Tuning a minibinder against a bacterial oxidoreductase

An arginine stands at the edge of a largely hydrophobic site on the target, a bacterial Gfo/Idh/MocA family oxidoreductase. An 89-residue minibinder lays its second helix across this site, with other helices on either side. Every structure here is a model, and every verdict on binding comes from a computed assessment of the interface rather than a measurement.

Target sequence: MSKKIHVAIVGLGRVGGTFLKKLLASESKGIVIVAVAESNSDSPGIKLAKDNGIAAYEDVENLVEMGDKIDIIFELTGNMEARKSLRAAMVRTSNSHTVIAPEIMAFLIWDLVADGGELAVPERKQGY

Starting binder: HFSEEVVEKFYNDPEGASSFLAAALVFLPIIKDADDGDDSEEAKKRKKRRKKAKKIIKKYAKKILKKLDKNPGYDGGKKLAKRVLEMLS

Predicted starting complex, target first:
């Protein structure tokens, strides 16, 4: 028995878009991407999220409203104030369940196992 | 770059510790899949690094779980610690 870990992503620019692509290539690994938030509708990855049936929002408050249905939010904008605001929203809504992870933590683990550089996830299609 | 000294800094911060566990839970399976079916010498080196990384992650997941049990309000981090330990058992 395993319950999937529900993951959301904030920020689908170059880093967040690449992260989304890597996660989708590895689907069925005990995680599922349940939502993304990106304020710039032209950002890479918006189309990819929608094509894969993932809810795409412009406002991070939509993720906050999902509450403890989200296990992990990867905050990949690199914006410290956005990350602080999101953490404050967890306190405001009494959500002690959802873990907010900055992009540096993703790169830290990747660097530990893959010796630096780009995220190394198998791609199911060639190209970008 | 990563070392145990860097993990020690995150271990003392409950939010940092929780986010470390979140990244570990999500990325370890992805990286394992990247190496499956690859018998090159580079893949063998990555598998050895991954085995060492699993030991480090398991060690700190146990420490983090113990520390978070003393601190109410970090239920998500405690849950992720338990899931990481299940994954690495």

All mutations are in the binder. Each design is compared with the parent sequence, meaning the best one so far.

The first design is F2V. The binder's F2, in a loop at the start of the chain, rests against target L108 and L112. Predicted affinity is essentially unchanged, and the parent stays. Valine keeps L108, gives up L112 and makes a backbone hydrogen bond to target D111, so an aromatic ring seems dispensable here.

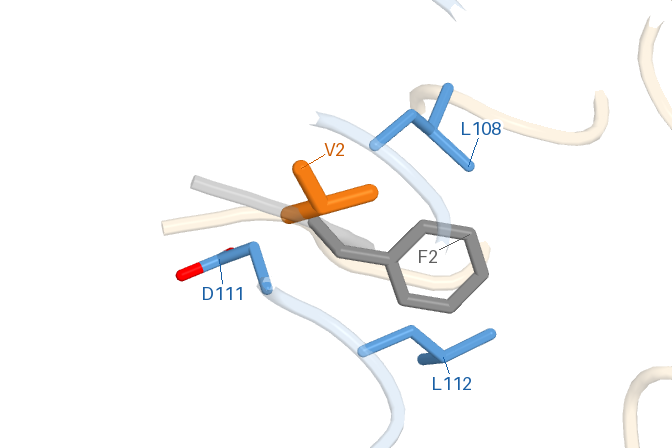
F2V near target L108, D111 and L112, with the old side chain in gray, the new one in orange and target residues in blue. Here and below, any dashes link polar atoms that lie close in one sampled model; the text goes by what most predictions agree on, which may be fewer bonds.

A34W and D75Q come together. Binder A34, in a loop, has no lasting target contact, while D75, in helix 4, shares a backbone hydrogen bond with target S96. The pair ranks lower and is dropped. Tryptophan reaches target W110 and A114, but glutamine only grazes S96. The lost bond may outweigh the added surface, though neither mutation is tested alone.

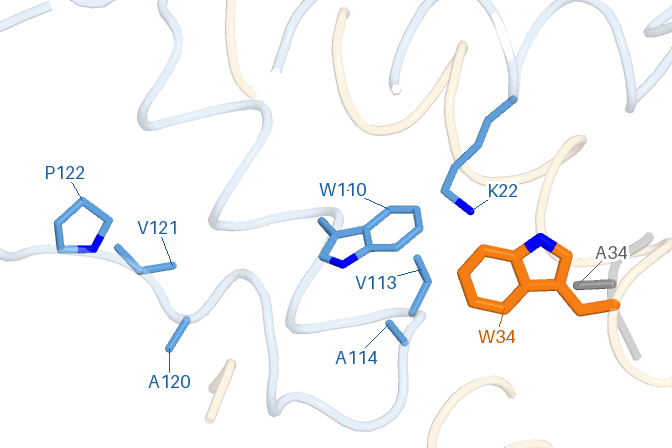
A34W with target W110, V113, A114 and their neighbors.

Next are S19M and I31Y, both in helix 2. The serine lies against target A101 and M105, the isoleucine against target W110 and V113. This design is predicted to bind worse and is set aside. Methionine extends to target P102 and Y128, but tyrosine loses W110, and the binder's D75 loses its bond to S96. The bulkier side chains may disturb how the binder sits.

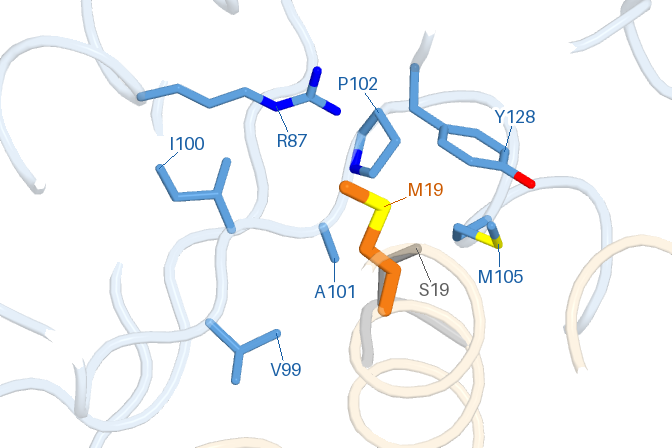
S19M among target A101, P102, M105 and Y128.

Another design pairs A23Y with I31W. Binder A23, in helix 2, touches target M105 and I109, and binder I31 meets W110 and V113. It ranks level with the parent, which is retained. Tyrosine reaches target F19, F74 and A106 and hydrogen bonds to the backbone of A101 and P102. Tryptophan loses W110, however, and helix 4 loses its backbone bonds to S96. Gains and losses may cancel.

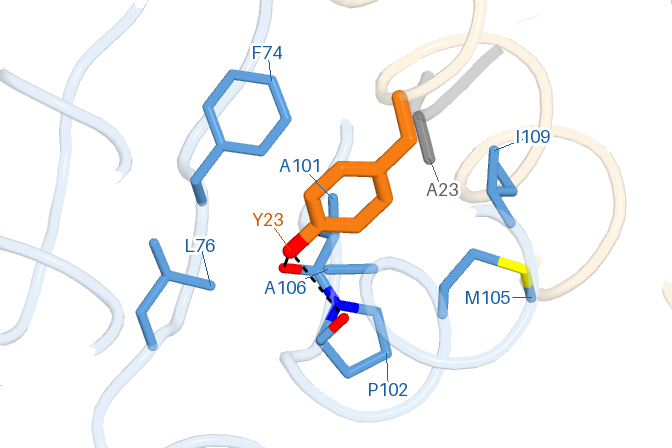
A23Y surrounded by target F74, A101, P102, M105, A106 and I109.

A24L enlarges a helix 2 alanine that only brushes target I109. The mutation is computed to be unfavorable and is discarded. Leucine does settle against I109, but binder F27 loses target A106 and L119 while gaining W110 and V113, and binder I30 loses target L23. Leucine may fit only by displacing its neighbors.

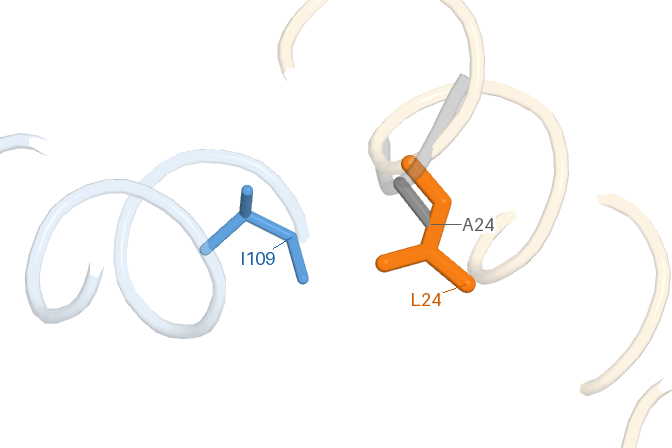
A24L beside target I109.

E15D shortens the helix 2 glutamate that forms a salt bridge with target R87, the arginine at the site's edge. Predicted affinity is higher, and this design becomes the parent sequence. Aspartate keeps the salt bridge and also nestles against R87 and target Y128. The shorter, less flexible side chain probably holds the same charge in a snugger arrangement.

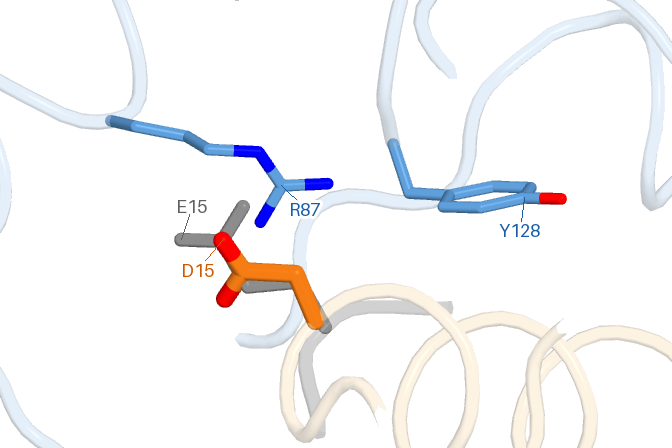
E15D with target R87 and Y128.

S19F puts a ring in place of the serine, which in this parent touches target A101. The design ranks far lower and is abandoned. Phenylalanine contacts target R87, P102, M105 and Y128, while binder D15 loses its salt bridge. The ring appears to intrude on the charge pair, a cost its own contacts do not repay.

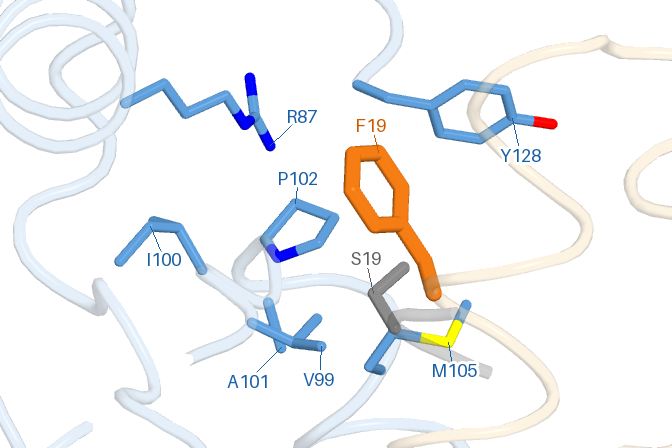
S19F among target R87, A101, P102, M105 and Y128.

A24V is combined with F27Y in helix 2. The alanine skims target I109, and the phenylalanine sits among target F19, I109, W110 and V113. The pair is predicted to bind better, and both mutations enter the parent. Valine rests on I109, while tyrosine trades V113 for target F74, A106 and L119. Modest growth may fill this hydrophobic region more fully, but the credit cannot be divided between the two.

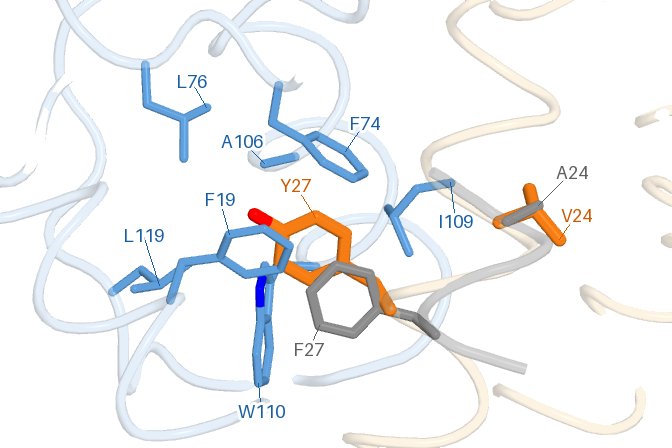
F27Y and A24V with target F19, F74, A106, I109, W110 and L119.

D15K and F20M alter the aspartate paired with target R87 and a helix 2 phenylalanine lying against target I109. Predicted affinity is much lower, so neither is kept. Lysine remains beside R87 with no salt bridge, and methionine makes only glancing contact with target M105. Like charges probably repel, although the missing ring could also contribute.

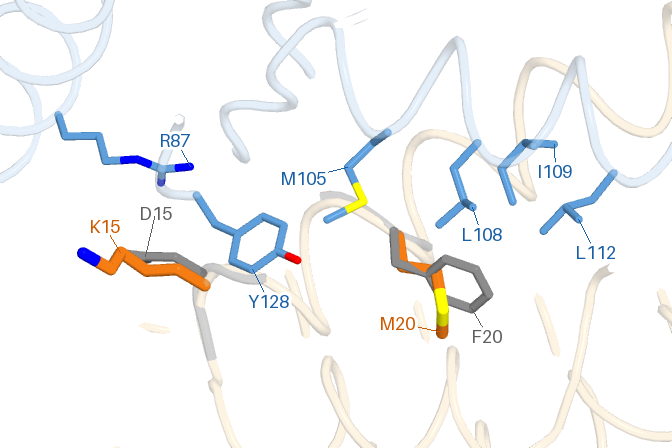
D15K and F20M near target R87, M105, I109 and Y128.

S19A and V24L follow, replacing residues that touch target A101 and I109, respectively. Together they are computed to be strongly unfavorable, and the parent stands. Alanine keeps A101 and adds target M105, but leucine leaves I109, and binder Y27 loses target F74 and A106. Both designs with leucine at 24 pull residue 27 off A106, which suggests crowding, though a cost from removing the serine hydroxyl remains possible.

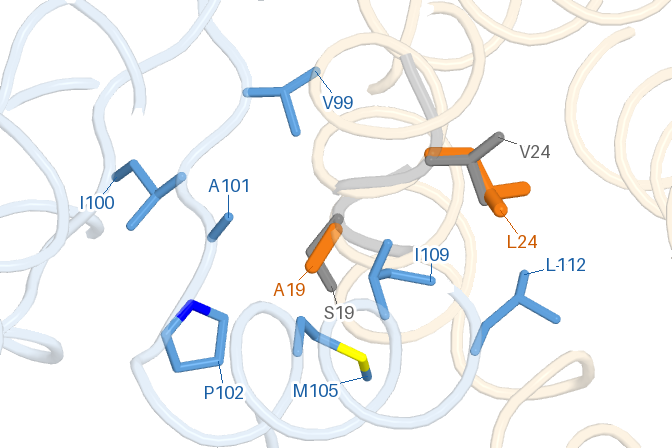
S19A and V24L with target A101, M105, I109 and L112.

A53N changes a helix 3 alanine in faint contact with target L112 and V113. This design ranks higher and takes over as parent. Asparagine itself only skims L112 and target D115, but the binder settles into a different position. Binder S19 gains target M105, V26 gains I109 and Y27 gains L112, while binder F20 and V24 leave I109. The asparagine's own contacts do not explain the improvement.

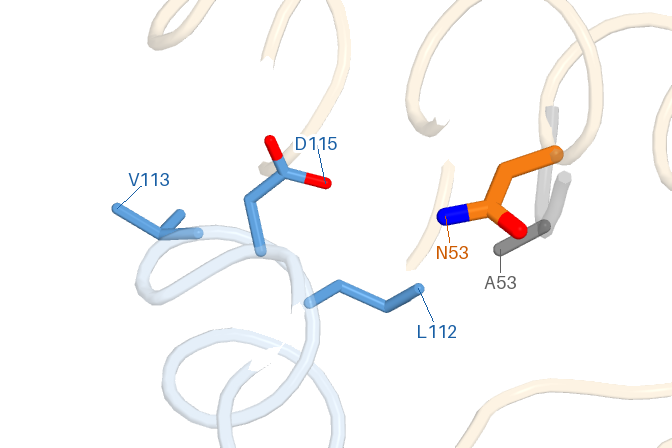
A53N near target L112, V113 and D115.

F10H is made alongside D15V. Binder F10, in helix 1, lies against target M105, V121 and Y128, and D15 engages target R87 and Y128. The design is predicted to bind much worse and is not adopted. Both new side chains hardly reach the target, the salt bridge disappears and the binder moves. Losing a hydrophobic anchor, the charge pair or both could account for the drop.

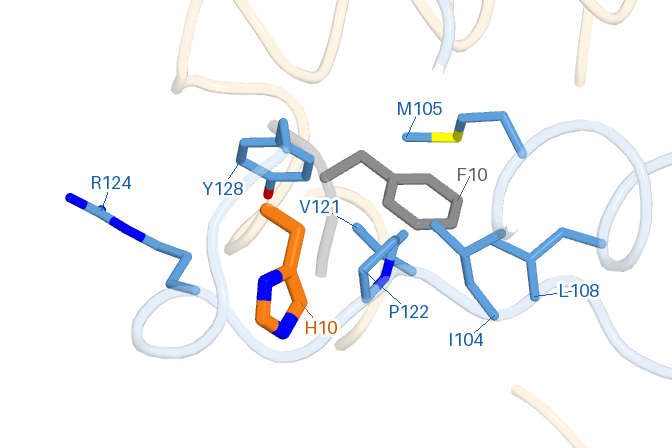
F10H with target M105, V121, Y128 and nearby residues.

F2L replaces the loop phenylalanine, which now touches only target L112. The ranking hardly moves, and the parent is unchanged. Leucine preserves that contact, agreeing with the valine result that this position accepts different hydrophobic shapes.

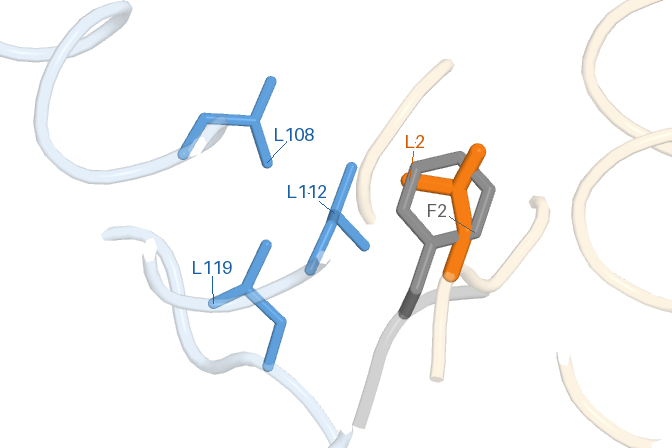
F2L near target L108, L112 and L119.

L80H alters a helix 4 leucine resting on the target's strand residues I72 and V99. Predicted affinity is lower, and leucine stays. Histidine keeps only V99, and hydrogen bonds from binder K79 to target H97 and from binder R83 to the target K4 backbone vanish. A polar ring probably suits this aliphatic patch poorly.

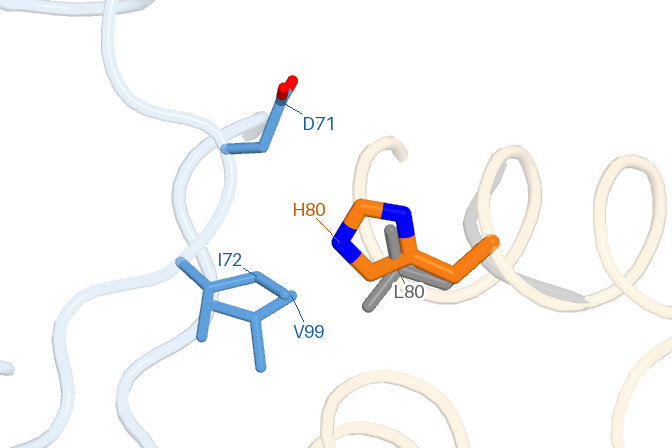
L80H beside target D71, I72 and V99.

P29Y replaces a helix 2 proline that contacts target G30 and I31. The mutation is computed to be neutral and is not carried forward. Tyrosine keeps both contacts, reaches target I5 and hydrogen bonds to the backbone of target K3, while binder D33 loses a hydrogen bond to target S28. The exchange may simply be even.

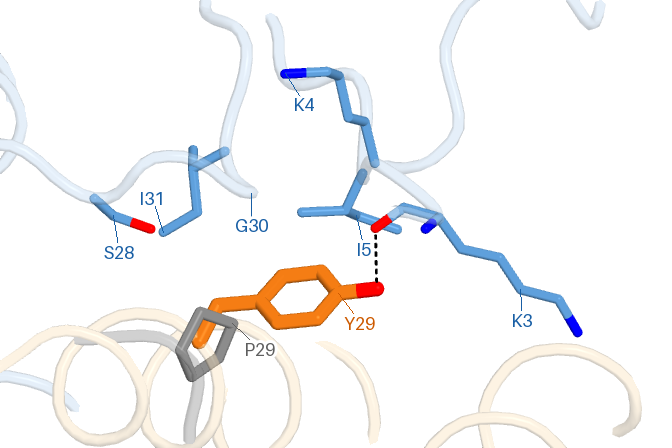
P29Y with target K3, I5, S28, G30 and I31.

A23N places an amide where alanine meets target M105 and I109. It ranks far lower and is rejected. Asparagine touches the same residues, but the binder is displaced and its V26 loses target I31 and I109. Burying an amide without a hydrogen bond partner is probably costly, whereas the earlier tyrosine offered a hydrophobic ring and found backbone partners.

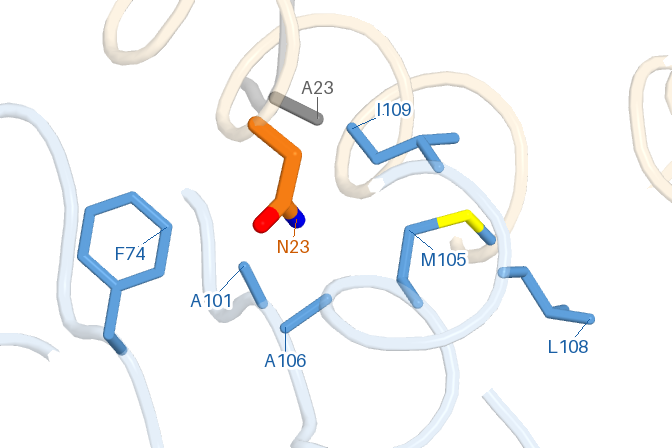
A23N among target F74, A101, M105 and I109.

The best design overall carries E15D, A24V, F27Y and A53N. It is predicted to bind far better than the starting binder, and its interface is modelled with confidence.

Final binder: HFSEEVVEKFYNDPDGASSFLAAVLVYLPIIKDADDGDDSEEAKKRKKRRKKNKKIIKKYAKKILKKLDKNPGYDGGKKLAKRVLEMLS

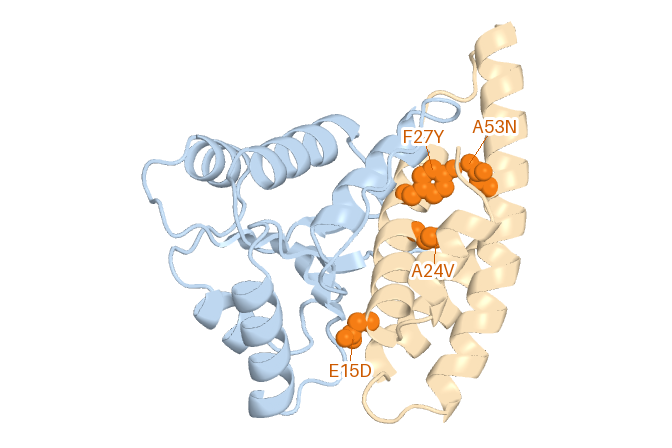
The final complex, with the target in pale blue, the binder in pale orange and side chains that differ from the start as orange spheres.

The predictions favor a binder that pairs a short acidic side chain at position 15 with target R87 and covers the adjoining hydrophobic surface without crowding it. Helix 2 carries much of the interface, with serine at 19 against target A101 and M105, alanine at 23 against M105 and I109, and valine at 26 against F74 and I109. Valine at 24 and tyrosine at 27 are favored as a pair, although in the final model the valine has no steady target contact and the tyrosine lies against target L112 and V113. On the flanks, the models support keeping phenylalanine at 10 over target M105, V121 and Y128, and leucine at 80 over I72 and V99. Asparagine at 53 is favored for reasons that remain unclear, while positions 2 and 29 tolerate the substitutions tried.

The predictions argue against removing or reversing the charge at 15, a bulky ring at 19, leucine at 24, asparagine at 23 and histidine at 80. Added contacts are not enough in themselves, since several larger side chains touch more of the target while other interactions fall away.